User: A binder here has to grip a surface of loops and short helices, where greasy side chains lie among charges and exposed backbone. The target is a FIST C-domain-containing protein from Bacteroidota, possibly just one domain of it, and the binder is a 63-residue minibinder.

Target sequence: MKAKSIKANSIAEFKTGLEQSMADGYQPTLAFVFISVAQDRNAVSELLDAKGISIFGATSCGEFTDGDIGKGSIAVLLLDIKKSDFTILVEKYEKNSLAAITSAMGTKALEAFKNPSIIISYSQKIPEGLIEAETIIRQLEKIVGKNASIWGGAAGDDARFTQTFVFTNNQSEGTGIMMLVLNADKIIVKGLAASGWKAIGTEKTITKSNGQWILTIDDQPALEVVLKYLGLQLTKEEAETFNPASTVFSLLRSEGEPVLRSSAVFSWDNKSILMNGQVEKGDKIRFTLPPDFEVVETVSKDAERIMKTEIPEADALVMFSCMGRLGAFGPLIGEEIEGIKKNFNAPMAGFFCYGEFGKATGGSNEFHNMTCCWLALKEK

Starting binder: MTEKEEAELYFIEQSKKRIEQNEYFKELLKDEPSEEALEEVNKYLKKYYKLVESYEKAQEKKD

Backbone model:
């Protein structure tokens, strides 16, 4: 397949870029659209729909093409995959129906293709509570199997933490799950979930939890344990401005591999912590340090390994990078993205997301925090 | 300042923060001893001190 990328700071620029991309007779059938909430996504959708291009759209917390990183902009990856080799599923969910809706979408994916590869995004109304994204990946796996290729990233909203959106042609959902389902018999999908956060210090046990809330760690109030390990004694005013996302655990559950979890909310009233994923009593945690500077080289070398051993040629790249990596890497985030991209001679788009789906080396499908889940696409 | 110089300065500032964090973790380990954890902490401290020293020597030559 042939891919082209477009980076635009306005609708007018996007329109010009789309026209220029098609000027040589290129007939795209699919667009990944990663777009700031500050941009008119309905206008972008109308332009693509008028050309007969199917949309996999998500609002972002920063978006990029080929190392051109922006906020408040539009990043698009155009593909000419045969329409018979993909389908897009979008469903509105309610909090209590997440498992059932995901299972139904998995069934539809298998009805579309015997061997589906799946790319996910979802949207949420953040003040009403965080979605339990592990439910999505676990229920999907029950239907499509553990060996299915599953990737994705949660929509963002420029770090407003209010309302995110996923969208396709003539449909936009603020509480939706969207799946791009690819025929794996026709489209190769290979990639990696790359992290670099390192566990340090002693192992601790979650001794009381409620949903995604950690109440106690080693029988101590969870927030007090965290403040001790951060070396912080905060005043009330300092506590009101403290960013909980700076706290990242390595979480070892009763089943599966260790995963990273970042904090979403500190509760100062009952000294508990809301996590960006499910936790349970008995789970083990370790504090982590952010990646060292060698992570840029490591990520590039791992991408080279995937290229050499799994997908020697790619037609396109898609990247789902956690927003937390943008904060942690600062000016180095571009070097990481380029370090992955340079191993593949292919157009690329990606965005900074509020959680991501992918596989680490030798691992299983997981919901990740603080990772870059990137993938390469190749038409067979 | 160039983009390369900005990235290098960022690396050094982060290395100094990581020194501070690991020195603090080393103090915490006095209450909860672990040979594995102490080895990790000392490994990171050695690395970060070396990075900062190398950077500061290079800046002295430019001055």
């Amino acid at each position: 397949m042939k891919a082209k990328s477009i980076k635009a700071n306005s609708i007018a620029e996007f329109k010009t870029g789309l026209e220029q991309s098609m000027a040589d007779g290129y007939q795209p059938t699919l667009a990944f659209v990663f777009i700031s909430v500050a941009q008119d996504r309905n206008a972008v959708s109308e332009l693509l729909d008028a050309k007969g291009i199917s949309i996999f759209g998500a609002t972002s917390c920063g978006e990029f093409t080929d190392g051109d990183i922006g906020k408040g902009s539009i990043a698009v990856l155009l593909l000419d995959i045969k329409k018979s080799d993909f389908t897009i599923l979008v469903e509105k969910y309610e909090k209590n129906s997440l498992a059932a809706i995901t299972s139904a979408m998995g069934t539809k994916a298998l009805e579309a293709f015997k061997n589906p590869s799946i790319i996910i995004s979802y949207s949420q109304k953040i003040p009403e509570g965080l979605i339990e994204a592990e439910t999505i990946i676990r229920q999907l796996e029950k239907i499509v199997g553990k060996n299915a290729s599953i990737w994705g990233g949660a929509a963002g909203d420029d770090a407003r933490f209010t309302q995110t959106f996923v969208f396709t042609n003539n449909q936009s959902e603020g509480t939706g799950i969207m799946m791009l389902v690819l025929n794996a018999d026709k489209i190769i999908v290979k990639g990696l979930a790359a992290s670099g956060w390192k566990a340090i210090g002693t192992e601790k046990t979650i001794t009381k939890s409620n949903g995604q809330w950690i109440l106690t760690i080693d029988d101590q109030p969870a927030l007090e344990v965290v403040l001790k390990y951060l070396g912080l004694q905060l005043t009330k005013e300092e506590a009101e401005t403290f960013n909980p996302a700076s706290t990242v655990f390595s979480l070892l559950r009763s089943e599966g591999e260790p995963v990273l979890r970042s904090s979403a909310v500190f509760s100062w009233d009952n000294k508990s912590i809301l996590m960006n994923g499910q936790v349970e009593k008995g789970d083990k945690i370790r504090f982590t340090l952010p990646p060292d500077f060698e992570v840029v080289e490591t990520v590039s070398k791992d991408a080279e390994r995937i290229m050499k051993t799994e997908i020697p040629e790619a037609d396109a790249l898609v990247m789902f990078s956690c927003m937390g990596r943008l904060g942690a890497f600062g000016p180095l985030i571009g070097e990481e993205i380029e370090g992955i991209k340079k191993n593949f001679n292919a157009p690329m788009a990606g965005f900074f997301c509020y959680g991501e789906f992918g596989k680490a080396t030798g691992g299983s499908n997981e919901f990740h925090n603080m990772t870059c889940c990137w993938l390469a696409l190749k038409e067979k | 300042m160039t983009e390369k110089e900005e990235a290098e300065l960022y690396f050094i500032e982060q290395s100094k923060k990581r020194i501070e964090q690991n020195e603090y973790f080393k103090e915490l380990l006095k209450d909860e001893p672990s040979e594995e954890a102490l080895e990790e902490v000392n490994k990171y401290l050695k690395k970060y001190y070396k990075l900062v020293e190398s950077y500061e020597k290079a800046q002295e030559k430019k001055d």

How do the trials work?

Reply: Each edits the template, the best design so far, and is compared with it. All structures and outcomes here are computed, not measured. Residues numbered up to 63 are the binder's; higher numbers are the target's.

User: The first trial changes phenylalanine 11 to tryptophan and leucine 29 to serine. What happens?

Reply: Phe11 rests against the target's Phe293 and Leu332, while Leu29 only grazes Thr202. The pair brings a predicted loss, and the binder has no reliable placement. Tryptophan may be too bulky, or serine may weaken the helix.

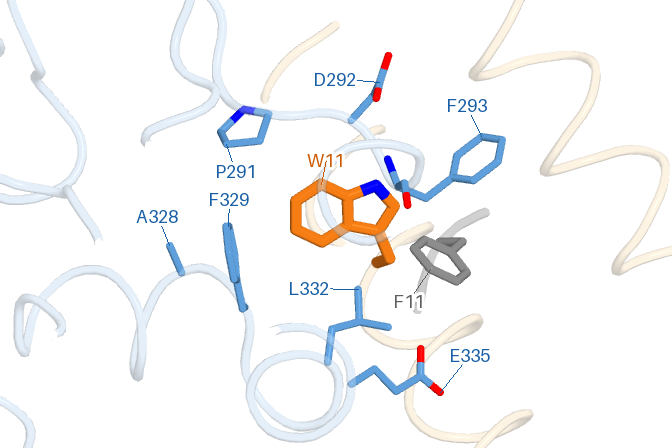
Phenylalanine 11 to tryptophan near Phe293 and Leu332, with the old side chain gray, the new one orange and target residues blue. Here and below, any dashes link polar atoms that lie close in one sampled model; some don't hold up in repeat predictions, and the text doesn't count them.

User: What about alanine 37 to serine?

Reply: Ala37, in the second helix, lies against Gly201. The predicted gain is large, and this becomes the template. Ser37 touches Ile200 and hydrogen-bonds to the Gly201 backbone, while Arg18 gains a bond to the Ala328 backbone. A small hydroxyl probably suits this close approach to a loop.

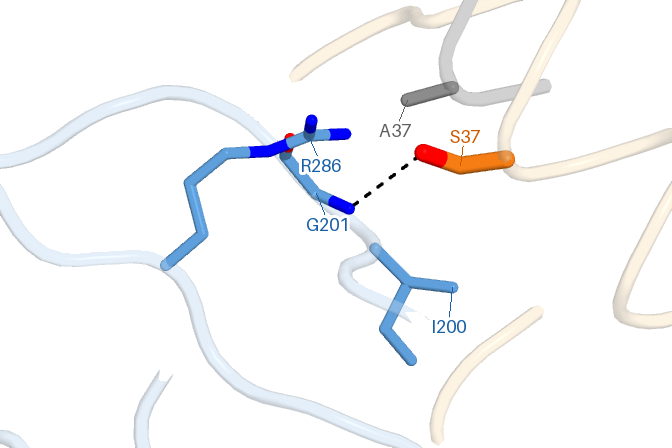
Alanine 37 to serine, with the target's Ile200, Gly201 and Arg286.

User: And tyrosine 10 to leucine?

Reply: Tyr10, in the first helix, hydrogen-bonds to the Gly327 backbone and covers Gly330 and Pro331. This is a predicted loss, so tyrosine stays. Leu10 makes no lasting contact, probably lacking the reach and flat face of a ring.

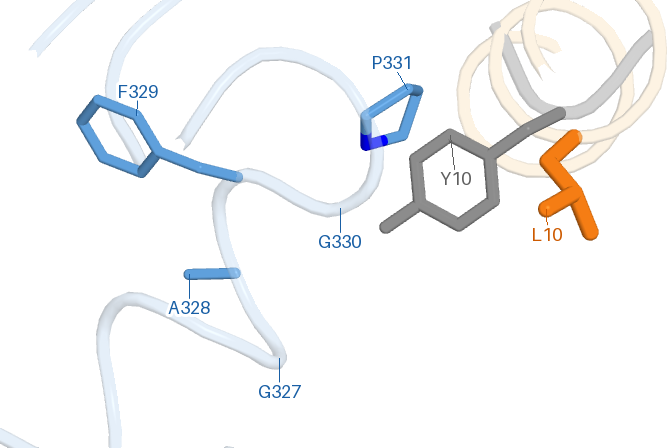
Tyrosine 10 to leucine, beside target residues Gly327 to Pro331.

User: Suppose we change alanine 7 to glycine, arginine 18 to leucine and tyrosine 24 to tryptophan.

Reply: Ala7 touches Pro331. Arg18 lies against Pro290 and Phe293 and bonds to the backbones of Pro291 and Ala328. Tyr24 bonds to the Lys228 backbone and contacts Tyr229, Leu230 and Gly231. A large predicted loss follows. Gly7 hardly reaches Pro331, Leu18 keeps only Pro290, and Trp24 only Gly231. The lost backbone bonds are plausible causes, though no edit is isolated.

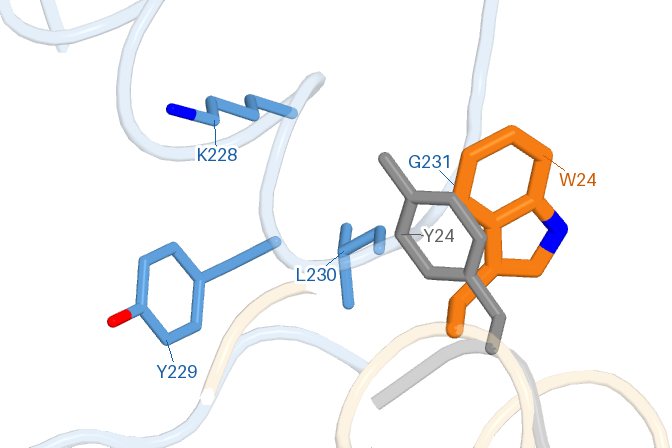
Tyrosine 24 to tryptophan, beside target residues Lys228 to Gly231.

User: How do tyrosine 10 to tryptophan and tyrosine 44 to glutamine fare?

Reply: Tyr10 has its Gly327 bond and its contacts with Gly330 and Pro331; Tyr44 leans on Leu289 and Asp292. Together they give a predicted gain and enter the template. Trp10 gives up the bond but spreads over Phe293 and Ala328 through Pro331. Gln44 keeps Leu289 and bonds to the Pro290 backbone. Either the broader ring or the new bond could be responsible.

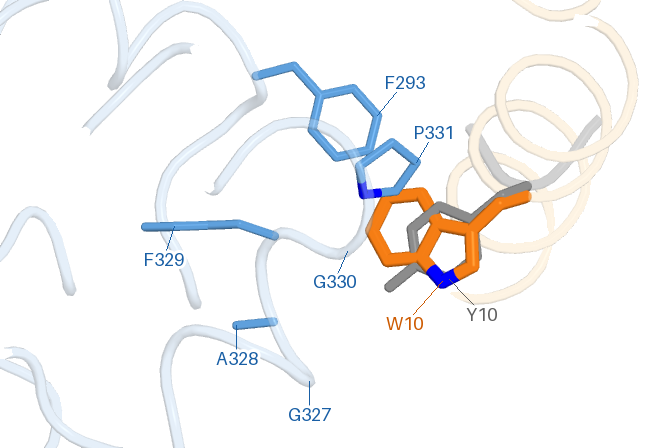
Tyrosine 10 to tryptophan, with the target's Phe293 and Gly327 to Pro331.

User: What does tyrosine 48 to arginine do?

Reply: Tyr48 sits against Asp292 and Phe293. Replacing it causes a large predicted loss. Arg48 touches only Phe293, forming no salt bridge with Asp292, and both Trp10 and Arg18 lose Phe293. The tyrosine ring may hold this cluster together.

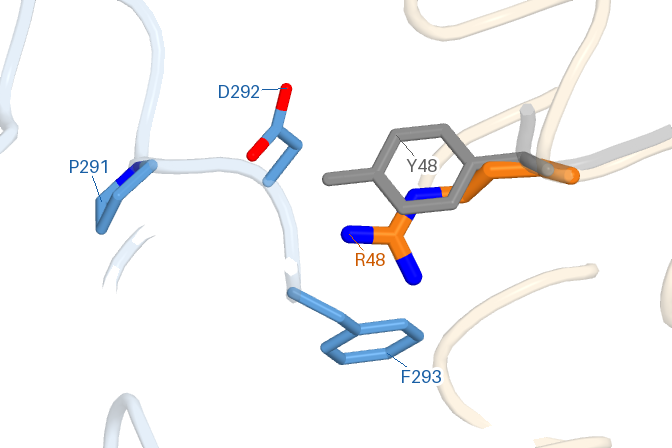
Tyrosine 48 to arginine, with the target's Pro291, Asp292 and Phe293.

User: And glutamine 21 to histidine?

Reply: Gln21 has no consistent partner on the target. The prediction is essentially unchanged, so glutamine stays. His21 bonds to the Tyr229 backbone and touches Leu230; why this brings no benefit is unclear.

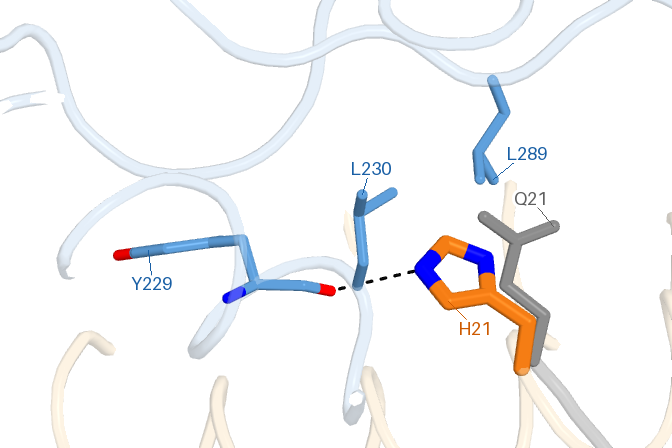
Glutamine 21 to histidine, with the target's Tyr229, Leu230 and Leu289.

User: Take serine 15 to aspartate, leucine 28 to isoleucine and valine 41 to isoleucine.

Reply: Ser15 and Val41 only brush Phe293 and Leu289, respectively, and Leu28 rests on Tyr229. The set suffers a large predicted loss. Asp15 and Ile28 keep those contacts and Ile41 reaches Ile200, but Trp10 and Arg18 both lose Ala328. A shifted fit or a charge near Phe293 might be responsible; the contacts do not settle it.

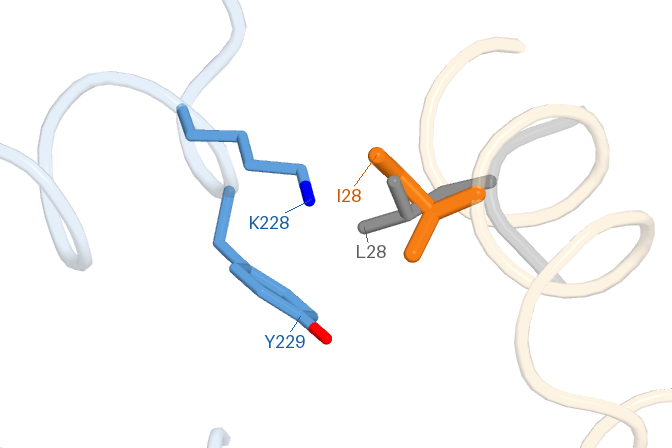
Leucine 28 to isoleucine, with the target's Lys228 and Tyr229.

User: What of alanine 7 to valine, glutamate 32 to phenylalanine and lysine 47 to glutamate?

Reply: Ala7 meets Pro331. Glu32, in the binder's loop, hydrogen-bonds to Thr202 and Tyr229 and pairs with Lys204. Lys47 forms salt bridges with Asp292 and Glu294. The result is a predicted loss. Val7 keeps Pro331, Phe32 merely lies on Thr202, and Glu47 faces the like charge of Glu294. Broken charge pairing is a likely cause.

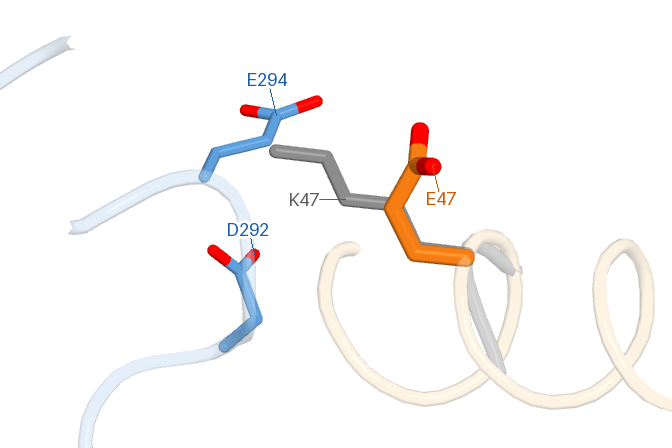
Lysine 47 to glutamate, with the target's Asp292 and Glu294.

User: And glutamine 14 to valine with leucine 28 to threonine?

Reply: Gln14 skims Phe293, and Leu28 contacts Tyr229. There is no clear predicted change, and the template stands. Thr28 keeps Tyr229. Val14 settles against Phe293 while Arg18 loses it, perhaps an even trade.

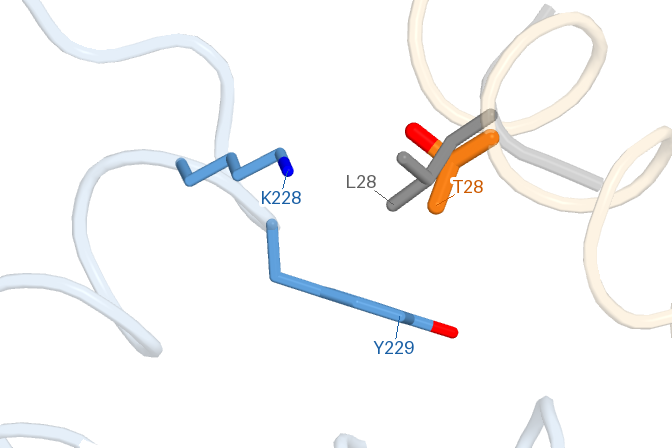
Leucine 28 to threonine, with the target's Lys228 and Tyr229.

User: How about tyrosine 24 to aspartate, glutamate 32 to threonine and glutamine 44 to tyrosine?

Reply: Tyr24 spans Lys228 to Gly231, Glu32 holds Thr202, Tyr229 and Lys204, and Gln44 meets Leu289 and Pro290. The predicted loss is large, leaving no dependable model of the complex. Earlier templates carry Tyr44, so suspicion falls more on the other two edits.

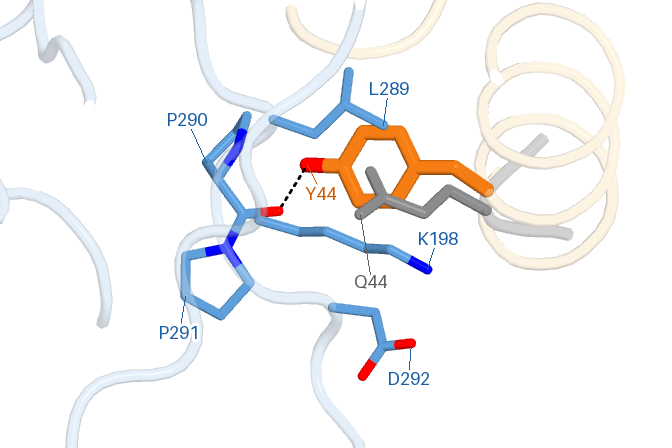
Glutamine 44 to tyrosine, with the target's Lys198 and Leu289 to Asp292.

User: What follows from phenylalanine 11 to isoleucine, phenylalanine 25 to valine and glutamate 40 to tyrosine?

Reply: Phe11 touches Phe293, Pro331 and Leu332; Phe25 touches Ile200, Tyr229 and Leu289; Glu40 lies along Lys198. All three edits join the template with a predicted gain. Ile11 keeps Phe293 and Leu332, and Val25 keeps Ile200 and Leu289. Tyr40 contacts Lys198 and Leu289 and bonds to the Pro290 backbone, taking over from Gln44, which moves to Asp292. Tyrosine's reach may help, but the credit cannot be divided.

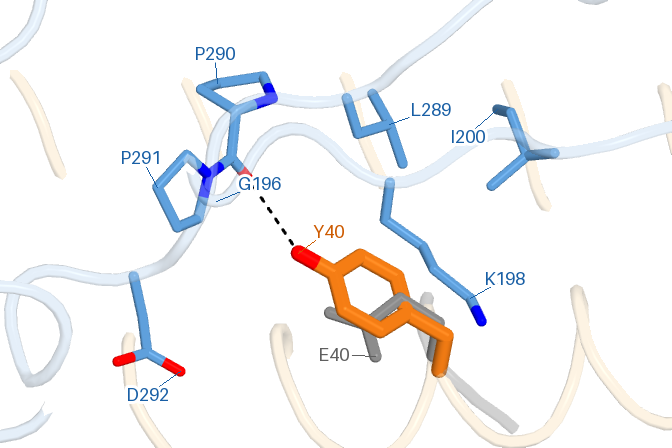
Glutamate 40 to tyrosine, with the target's Lys198, Ile200, Leu289 and Pro290.

User: And alanine 7 to isoleucine?

Reply: Ala7 still touches Pro331. The predicted effect is neutral, so alanine remains. Ile7 meets the same proline, suggesting that extra bulk finds little more to cover.

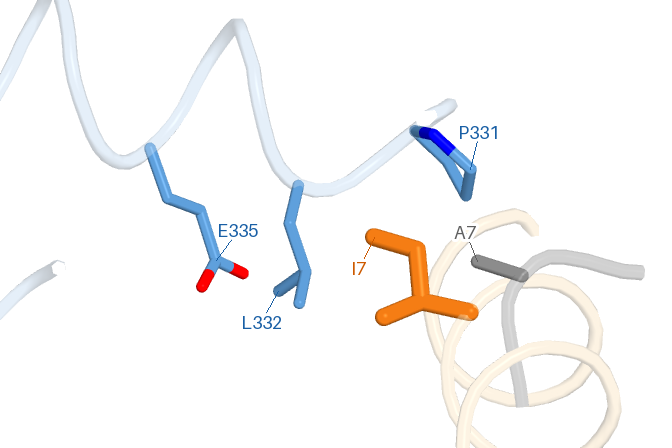
Alanine 7 to isoleucine, with the target's Pro331, Leu332 and Glu335.

User: Which design is best overall?

Reply: The one carrying Trp10, Ile11, Val25, Ser37, Tyr40 and Gln44. It shows a large predicted gain over the start, with a confidently modelled interface.

Its sequence: MTEKEEAELWIIEQSKKRIEQNEYVKELLKDEPSEESLEYVNKQLKKYYKLVESYEKAQEKKD

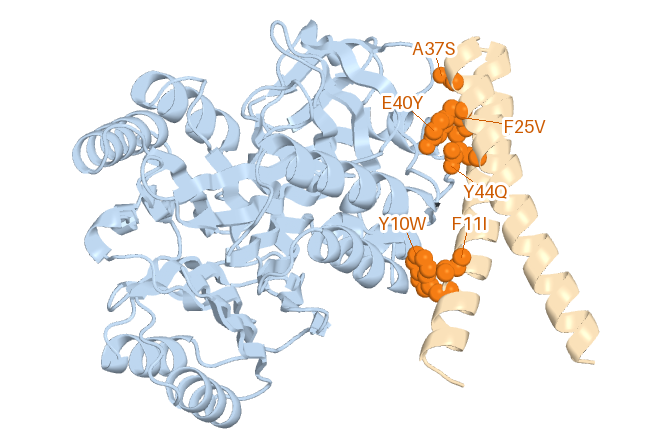
The final complex, with the target pale blue, the binder pale orange and side chains that differ from the start as orange spheres.

User: So what does this target want?

Reply: The predictions favor covering the target's Phe293 and the Phe329 to Leu332 patch, with aromatic rings at binder positions 10 and 48 and a hydrophobic side chain at 11. Val25 and Leu28 cover Ile200, Leu289 and Tyr229.

They also favor hydrogen bonds to exposed backbone: Ser37 to Gly201, Arg18 to Pro291 and Ala328, Tyr24 to Lys228, and Tyr40 to Pro290. Charges are best kept complementary, with Glu32 facing Lys204 and Lys47 facing Asp292 and Glu294. Of these polar contacts, only serine's benefit is isolated.

They disfavor leucine at 10 and arginine at 48 and, less certainly, replacing Arg18, Tyr24 or Glu32 or making position 47 acidic. Isoleucine at 7 or histidine at 21 offers no predicted advantage.